# Substitutions at the interface of a minibinder with a clostridial heavy-metal-associated domain-containing protein

Target, a heavy-metal-associated domain-containing protein from Clostridium (possibly one domain of it): MIDAKIYGLVYTKRIKILHSIEGRVRIKLPDLDKIPEKYKVHEEDVIKAVRMLKGIKDTSVNYVIGTCIINYDSNIITADKILRWIKRIIKVNIDNIKLYEHYGETNPKQVINIVEEQLKLEIKNI

Starting design, a 70-residue minibinder: SEEEKARKYIKTITKLLRAGSFWGRFIARLYFIEYEFSSNPEDAPKEKEIMKKLLKAETREEIEEVLKEL

Backbone model:
Amino acid sequence: MIDAKIYGLVYTKRIKILHSIEGRVRIKLPDLDKIPEKYKVHEEDVIKAVRMLKGIKDTSVNYVIGTCIINYDSNIITADKILRWIKRIIKVNIDNIKLYEHYGETNPKQVINIVEEQLKLEIKNI
Amino acid sequence: SEEEKARKYIKTITKLLRAGSFWGRFIARLYFIEYEFSSNPEDAPKEKEIMKKLLKAETREEIEEVLKEL
Repeated sequence: MIDAKIYGLVYTKRIKILHSIEGRVRIKLPDLDKIPEKYKVHEEDVIKAVRMLKGIKDTSVNYVIGTCIINYDSNIITADKILRWIKRIIKVNIDNIKLYEHYGETNPKQVINIVEEQLKLEIKNI
Repeated sequence: SEEEKARKYIKTITKLLRAGSFWGRFIARLYFIEYEFSSNPEDAPKEKEIMKKLLKAETREEIEEVLKEL
């Protein structure tokens, strides 16, 4: 039986590095281009999570082509570490589907805080 | 039944979409993709169309209008 957590793992295996040079990486996020335009306003929470990783300088998302561009300090982190972190952010959010399902409408800030605290723990092992 | 399975997915997708967050919508889309993977193309056609309409809805009001079709 496939559930959302298992499919989330399959999703993360489809994430690809499209182009990588020292200090800059372009990553393909499957199906990102199918998210409606109005949800761009929530992009700040996603960018904030990505930037928790020390060494990230700048993050931008292109929803039209489904890519993310990350500028980073290559003396601190690598493109592979950034990819692992993006996959971990996705995993943590999928692991918390019940929080979004039951409390996302009524307690959105608390859900965000809980997820952020989990990300703080996960980043220690990236 | 196949309709009962599909309606369970509609319920979860709806709750995730009502959350109104990027992650709620992202996870709702993953849930629909998993439903499609785990069902036959001819299963519960009305309910499947409801799921597609829900994922395209941009406001809470649009979500509630789609649910009236169920």

The target site was largely helical, with nonpolar residues such as Leu32, Ile35, Val46, Ile90 and Ile97 alongside tyrosines and charged side chains. The binder met it mainly through helix 2, with further contacts from helix 1 and from around the loop preceding helix 4. None of these binders was made or assayed, so all structures and binding effects are predictions. Each variant was built on the running best and compared with it, and only predicted improvements were carried forward. Substitutions always refer to the binder.

## The target-facing side of helix 2

The substitution p.Phe22Ala removed a helix 2 ring that lay against target Leu32, Ile35 and Val46. Carrying it, the binder was predicted to be weaker than the starting design. The variant could not be placed reliably on the target, possibly because alanine left this nonpolar patch unfilled.

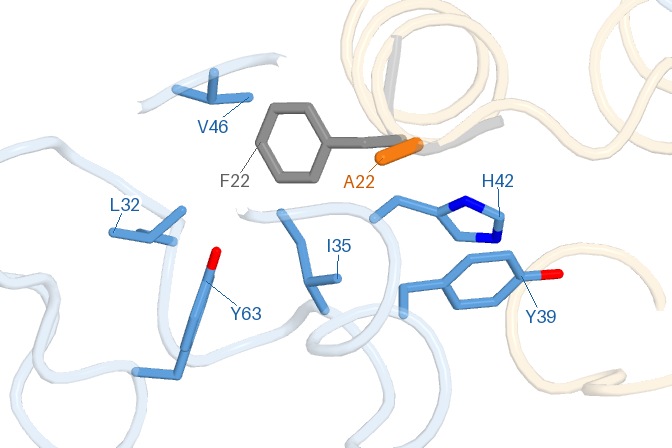
Close-up of p.Phe22Ala overlaid on the earlier design's pose, with the old side chain in gray, the new one in orange and target residues, including Leu32, Ile35 and Val46, in blue. Throughout, dashed lines are the polar contacts of just the one model drawn; the description keeps to bonds found in a majority of the models.

The next variant combined p.Arg25Glu and p.Glu34Leu. Binder Arg25 had contacted target Pro36 and hydrogen-bonded to Tyr39, while binder Glu34 had rested on target Ile2, Asp3 and Tyr7. In the model, the pair appeared to leave the binder about as good at binding as before. Glu25 kept a hydrogen bond to target Tyr39 and formed a salt bridge with Lys38, and Leu34 stayed against target Ile2 and Tyr7. The two effects may have been small or may have cancelled, and neither substitution was kept.

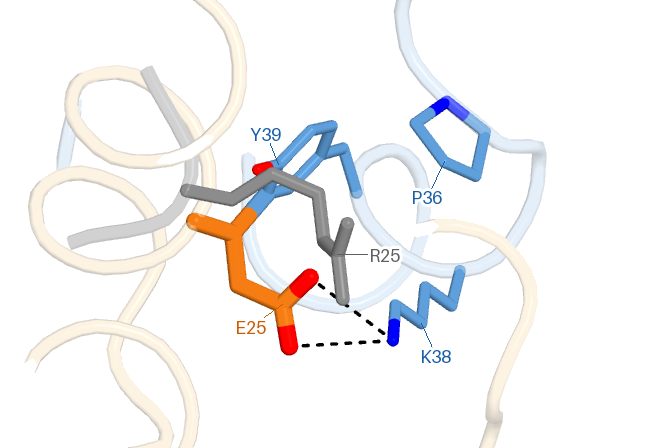
Close-up of p.Arg25Glu with target Pro36, Lys38 and Tyr39.

With p.Trp23Gly, helix 2 gave up an indole that spanned target Val46, Ile89, Ile90, Asn93 and Tyr100. Predicted affinity was diminished versus the running best. No dependable bound structure emerged. Glycine presumably sacrificed a broad packing surface and may also have loosened the helix.

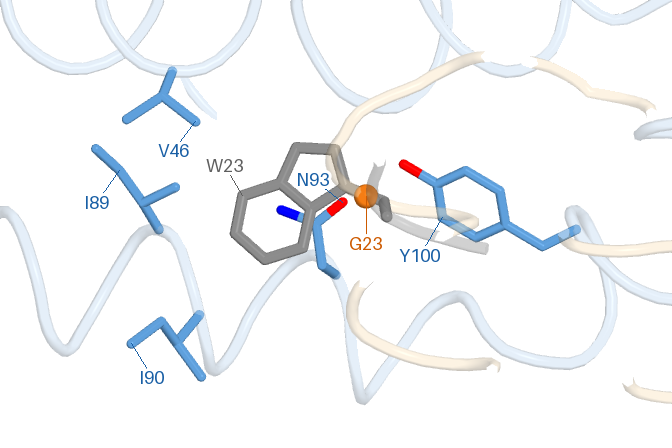
Close-up of p.Trp23Gly with target Val46, Ile89, Ile90, Asn93 and Tyr100.

Further along the helix, p.Tyr31Ile replaced a tyrosine that touched target Ala4 and Ile97. Swapping in isoleucine was predicted to give a far stronger binder, and this variant became the running best. Ile31 kept those partners and added target Ile2, which binder Tyr9 and Thr12 now also reached. The compact, branched side chain probably let the target's N-terminal segment settle against both binder helices.

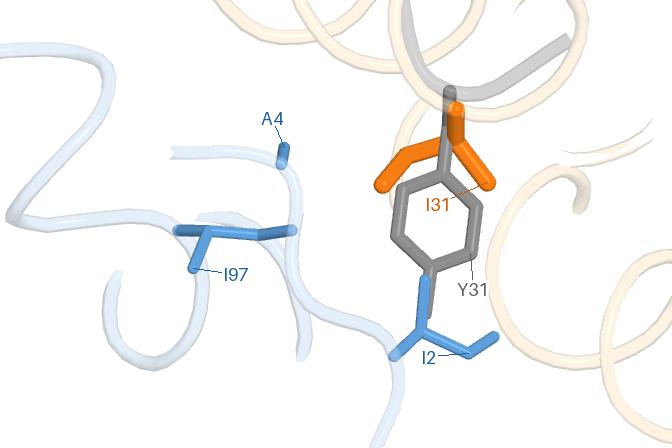
Close-up of p.Tyr31Ile with target Ile2, Ala4 and Ile97.

## Around the target's N-terminal segment

In helix 1, p.Thr12Lys changed a residue that contacted target Ile2 and hydrogen-bonded to Glu101. Carrying the lysine, the binder was expected to be weaker than the running best. Lys12 still touched target Glu101, but without a hydrogen bond or salt bridge, and neither it nor binder Ile31 reached target Ile2. A short polar side chain seemed to fit here better than a long one, even of complementary charge.

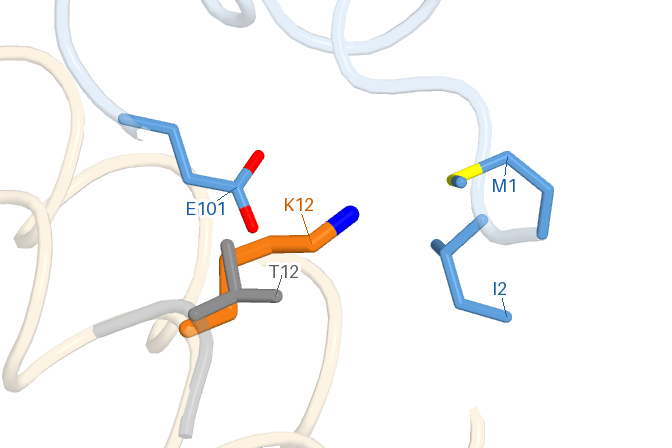
Close-up of p.Thr12Lys with target Met1, Ile2 and Glu101.

The substitutions p.Phe37Tyr and p.Ser38Thr came together late in helix 2, where Phe37 lay on target Tyr7 and Ser38 had no consistent partner. In the model, they appeared to leave the binder better at binding the target, and both were carried forward. Tyr37 contacted target Ile6 as well as Tyr7, Thr38 grazed that same isoleucine, and binder Leu30 and Ile33 came against target Tyr7. Fuller coverage of the target's first helix may explain the gain, which could not be assigned to either substitution alone.

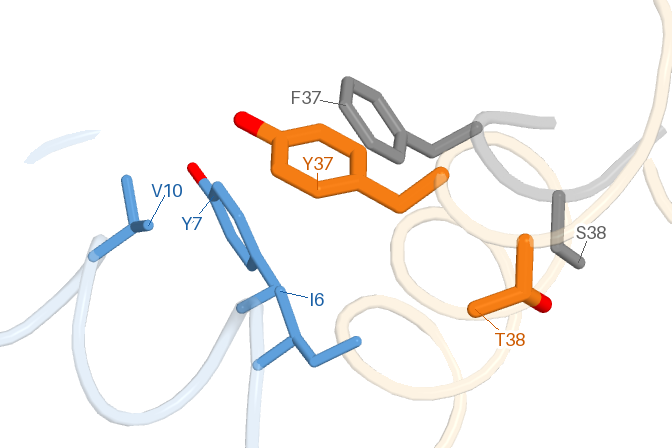
Close-up of p.Phe37Tyr and p.Ser38Thr with target Ile6, Tyr7 and Val10.

The substitution p.Ile33Glu put a charge where isoleucine had leaned on target Tyr7. Computed affinity was roughly retained, and the running best stood. Glu33 also lay against that tyrosine, suggesting a position exposed enough for a carboxylate to remain in water.

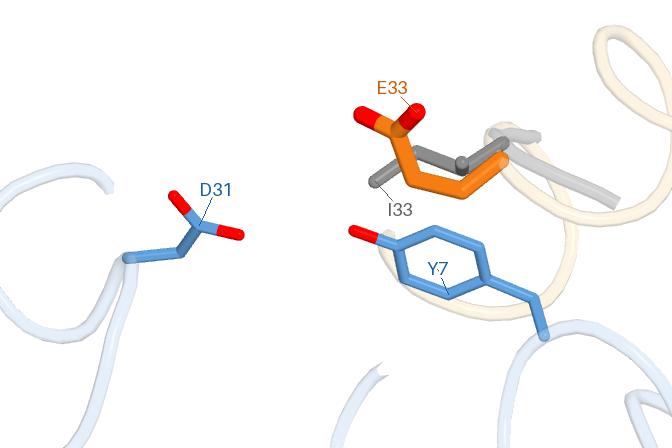
Close-up of p.Ile33Glu with target Tyr7 and Asp31.

The reversion p.Ile31Tyr replaced the isoleucine lying among target Ile2, Asp3, Ala4 and Ile97. Swapping tyrosine back in was predicted to leave a much weaker binder. Tyr31 held only target Ala4 and Ile97, and binder Thr12 lost target Ile2, again suggesting that the larger ring kept the N-terminal segment from packing closely.

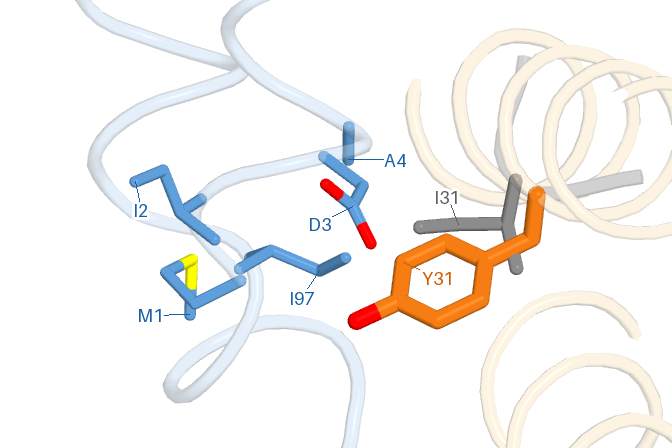
Close-up of p.Ile31Tyr with target Ile2, Asp3, Ala4 and Ile97.

Next door, p.Leu30Phe enlarged a side chain that bridged target Tyr7 and Ile94. Carrying it, the binder was modelled as weaker than the running best. Phe30 kept target Ile94 but traded Tyr7 for Gly8 and Tyr11, while binder Phe26 lost target Ile90 and binder Ile31 lost target Ala4. The added bulk may have displaced its neighbors.

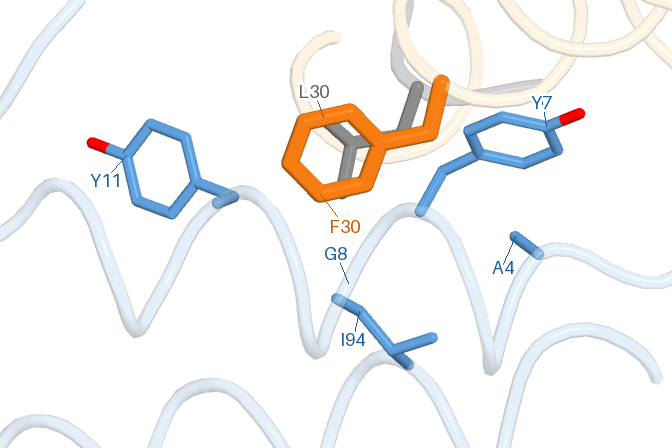
Close-up of p.Leu30Phe with target Tyr7, Gly8, Tyr11 and Ile94.

The substitution p.Glu34Leu was then made alone. By now Glu34 contacted target Ala4, Ile6 and the like-charged Asp3, and hydrogen-bonded to the backbone of Ile6 and Tyr7. In the model, leucine appeared to leave the binder far worse at binding. Leu34 touched only target Tyr7. The carboxylate had probably capped backbone amides at the start of the target helix, which leucine cannot do. The starting design lacked those bonds, which may be why the earlier paired variant tolerated leucine.

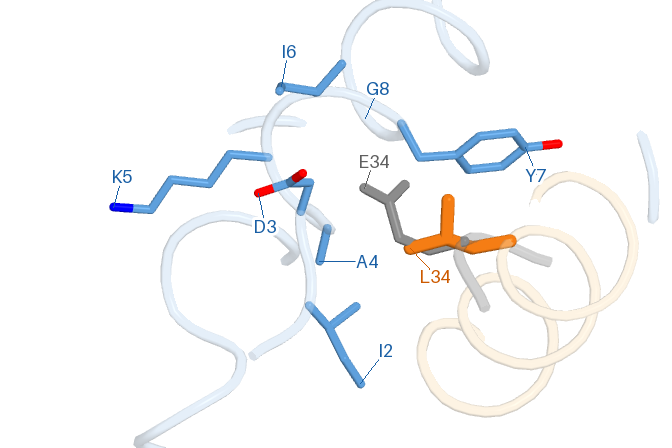
Close-up of p.Glu34Leu with target Asp3, Ala4, Ile6 and Tyr7.

## The binder's loops

One variant joined p.Gly20Met and p.Glu58Tyr. Gly20 had only brushed target Tyr39, while Glu58 had rested on target Pro36 and made backbone hydrogen bonds with Lys38 and Tyr39. Predicted affinity was greatly diminished versus the running best. With no trustworthy model of the complex, contacts could not explain the loss. The turn between binder helices 1 and 2 may need glycine, but either substitution could have been responsible.

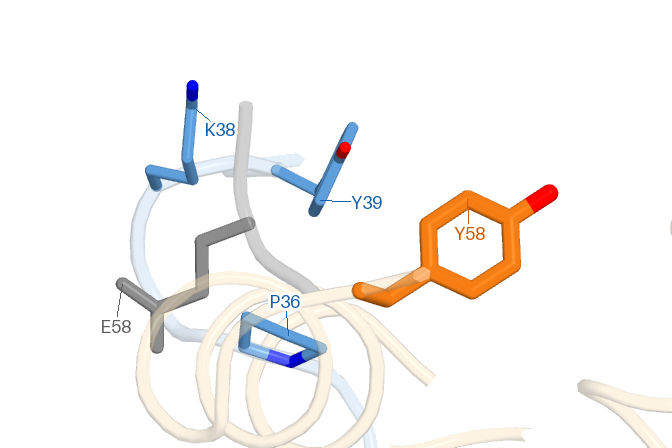
Close-up of p.Glu58Tyr overlaid on the earlier design's pose, with target Pro36, Lys38 and Tyr39.

The substitution p.Thr59Ser took a methyl group from a loop residue in marginal contact with target Lys38. Swapping in serine was predicted to leave a weaker binder. Ser59 skimmed target Lys38 and Tyr39, and farther away binder Ile31 and Glu34 lost their packing with target Asp3 and Ala4, respectively. The local contacts offered no clear explanation.

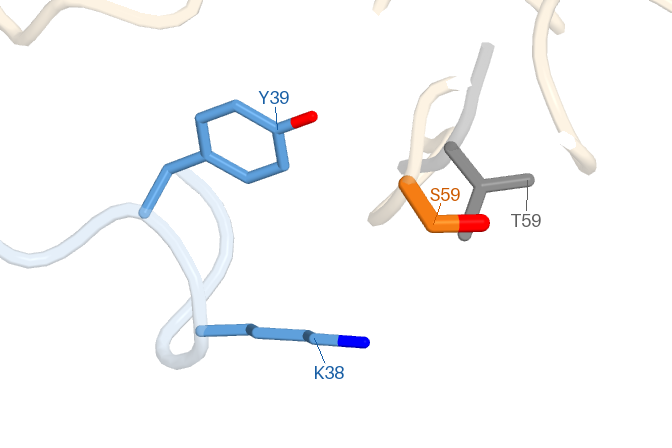
Close-up of p.Thr59Ser with target Lys38 and Tyr39.

## The nonpolar center and its rim

In the middle of helix 2, p.Ile27Leu altered a residue lying on target Ile97 and Tyr100. Carrying leucine, the binder was predicted to be stronger, and it became the running best. Leu27 kept those contacts and extended to target Asn93 and Ile94, while binder Lys8 met target Ile2. Moving the branch point outward probably improved the fit, and leucine's preference for helices may have helped.

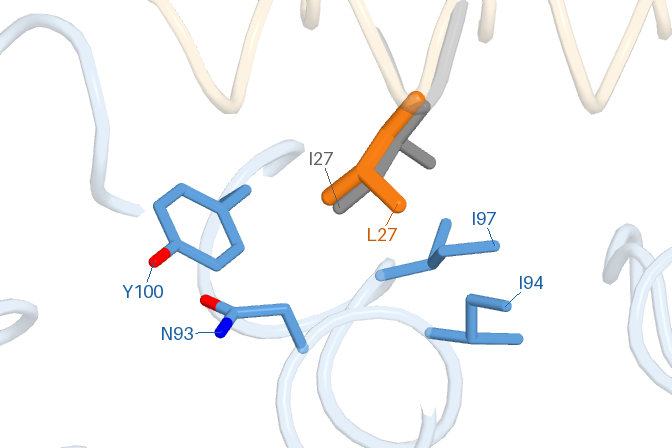
Close-up of p.Ile27Leu with target Asn93, Ile94, Ile97 and Tyr100.

On this background, p.Glu34Leu again removed the carboxylate bonded to the backbone of target Ile6 and Tyr7. In the model, it appeared to leave the binder worse at binding. Leu34 made only glancing contact with target Ile2, Asp3 and Tyr7, consistent with the proposed capping role of glutamate.

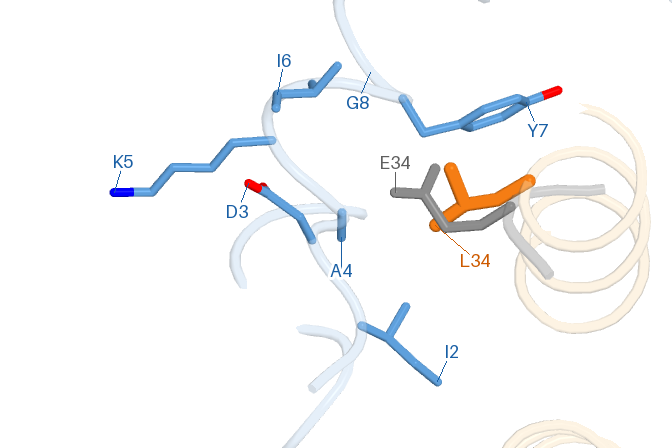
Close-up of p.Glu34Leu with target residues Ile2 through Gly8.

The substitution p.Glu58Asp shortened a loop residue that touched target Pro36 and made a backbone hydrogen bond with Tyr39. Expected affinity was essentially retained, and the change was not kept. Asp58 scarcely reached target Pro36, Lys38 and Tyr39, so the glutamate's firmer contacts probably contributed little.

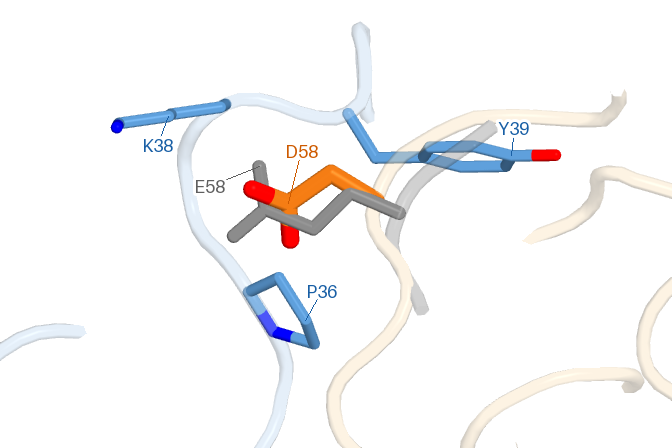
Close-up of p.Glu58Asp with target Pro36, Lys38 and Tyr39.

With p.Phe22Lys, a charged chain replaced the ring seated on target Leu32, Ile35 and Val46. Swapping in lysine was predicted to leave a far weaker binder. Lys22 lost those partners and lay against target Val41 instead, likely because burying a charge in the nonpolar patch was too costly.

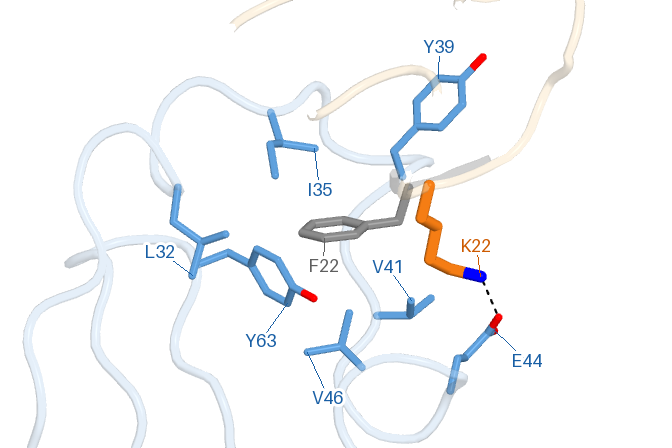
Close-up of p.Phe22Lys with target Leu32, Ile35, Val41 and Val46.

In helix 1, p.Leu16Tyr changed a residue set against target Ile97, Tyr100 and Glu101. Carrying tyrosine, the binder was expected to be much weaker than the running best. Its position on the target was too uncertain to assign contacts, although the rigid ring may have been too large for the space.

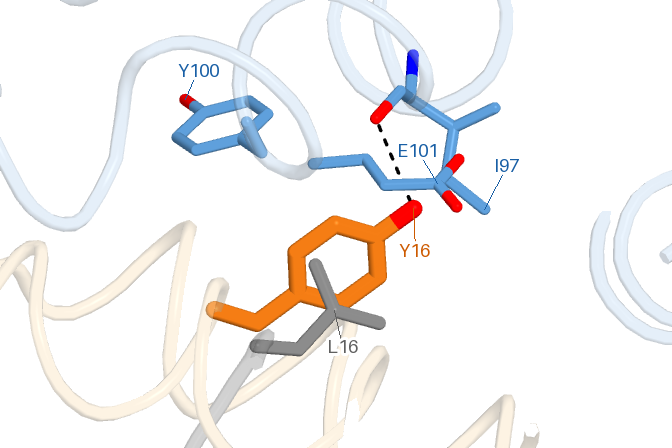
Close-up of p.Leu16Tyr with target Ile97, Tyr100 and Glu101.

The pair p.Arg29Glu and p.Leu30Glu made helix 2 more acidic. Arg29 had touched target Lys34, and Leu30 had touched target Tyr7 and Ile94. In the model, the pair appeared to leave the binder far worse at binding. Glu29 stayed on target Lys34 without a salt bridge. Glu30 hydrogen-bonded to target Tyr7 and touched Tyr11, but lost Ile94 and sat near the like-charged Asp31. Repulsion and lost nonpolar packing were plausible causes, though neither substitution was examined alone.

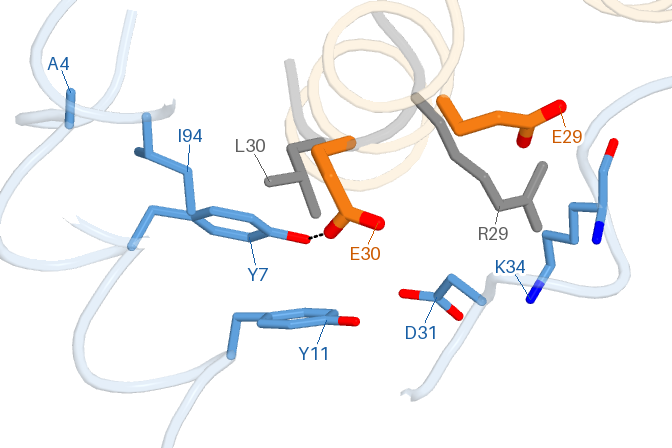
Close-up of p.Arg29Glu and p.Leu30Glu with target Tyr7, Tyr11, Asp31, Lys34 and Ile94.

## The interface as a whole

The best design overall carried p.Ile27Leu, p.Tyr31Ile, p.Phe37Tyr and p.Ser38Thr. It was predicted to bind far better than the starting design, and its interface was modelled with confidence.

Final design: SEEEKARKYIKTITKLLRAGSFWGRFLARLIFIEYEYTSNPEDAPKEKEIMKKLLKAETREEIEEVLKEL

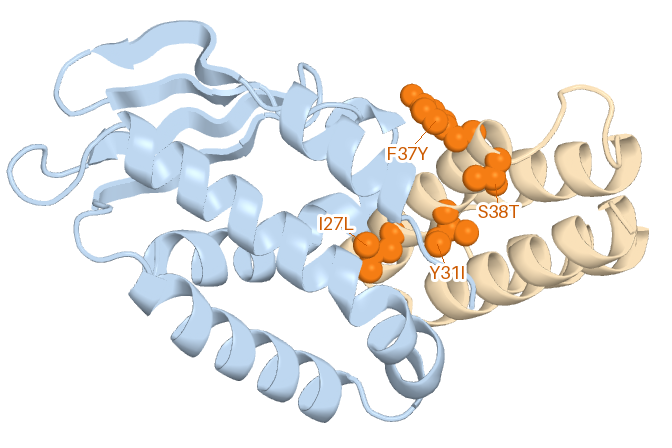
The whole final complex, with the target in pale blue, the binder in pale orange and the side chains that differ from the start as orange spheres.

The predictions favored a closely fitted nonpolar face on the binder: aromatic rings at positions 22 and 23, leucines at 16, 27 and 30, and a compact isoleucine at 31 against target Ile2, Ala4 and Ile97. Around that face they favored specific polar contacts, from binder Thr12 to target Glu101 and from binder Glu34 to the backbone of target Ile6 and Tyr7. Binder Tyr37 and Thr38 were preferred as a pair, and threonine was preferred to serine at 59. Glutamate at 33 and aspartate at 58 were tolerated.

The predictions disfavored stripping the rings from binder positions 22 or 23, placing the tested aromatics at 16, 30 or 31, putting lysine at 12 or 22, and replacing Glu34 with leucine once its backbone bonds had formed. They also argued against glutamates at both 29 and 30, and against methionine at 20 combined with tyrosine at 58.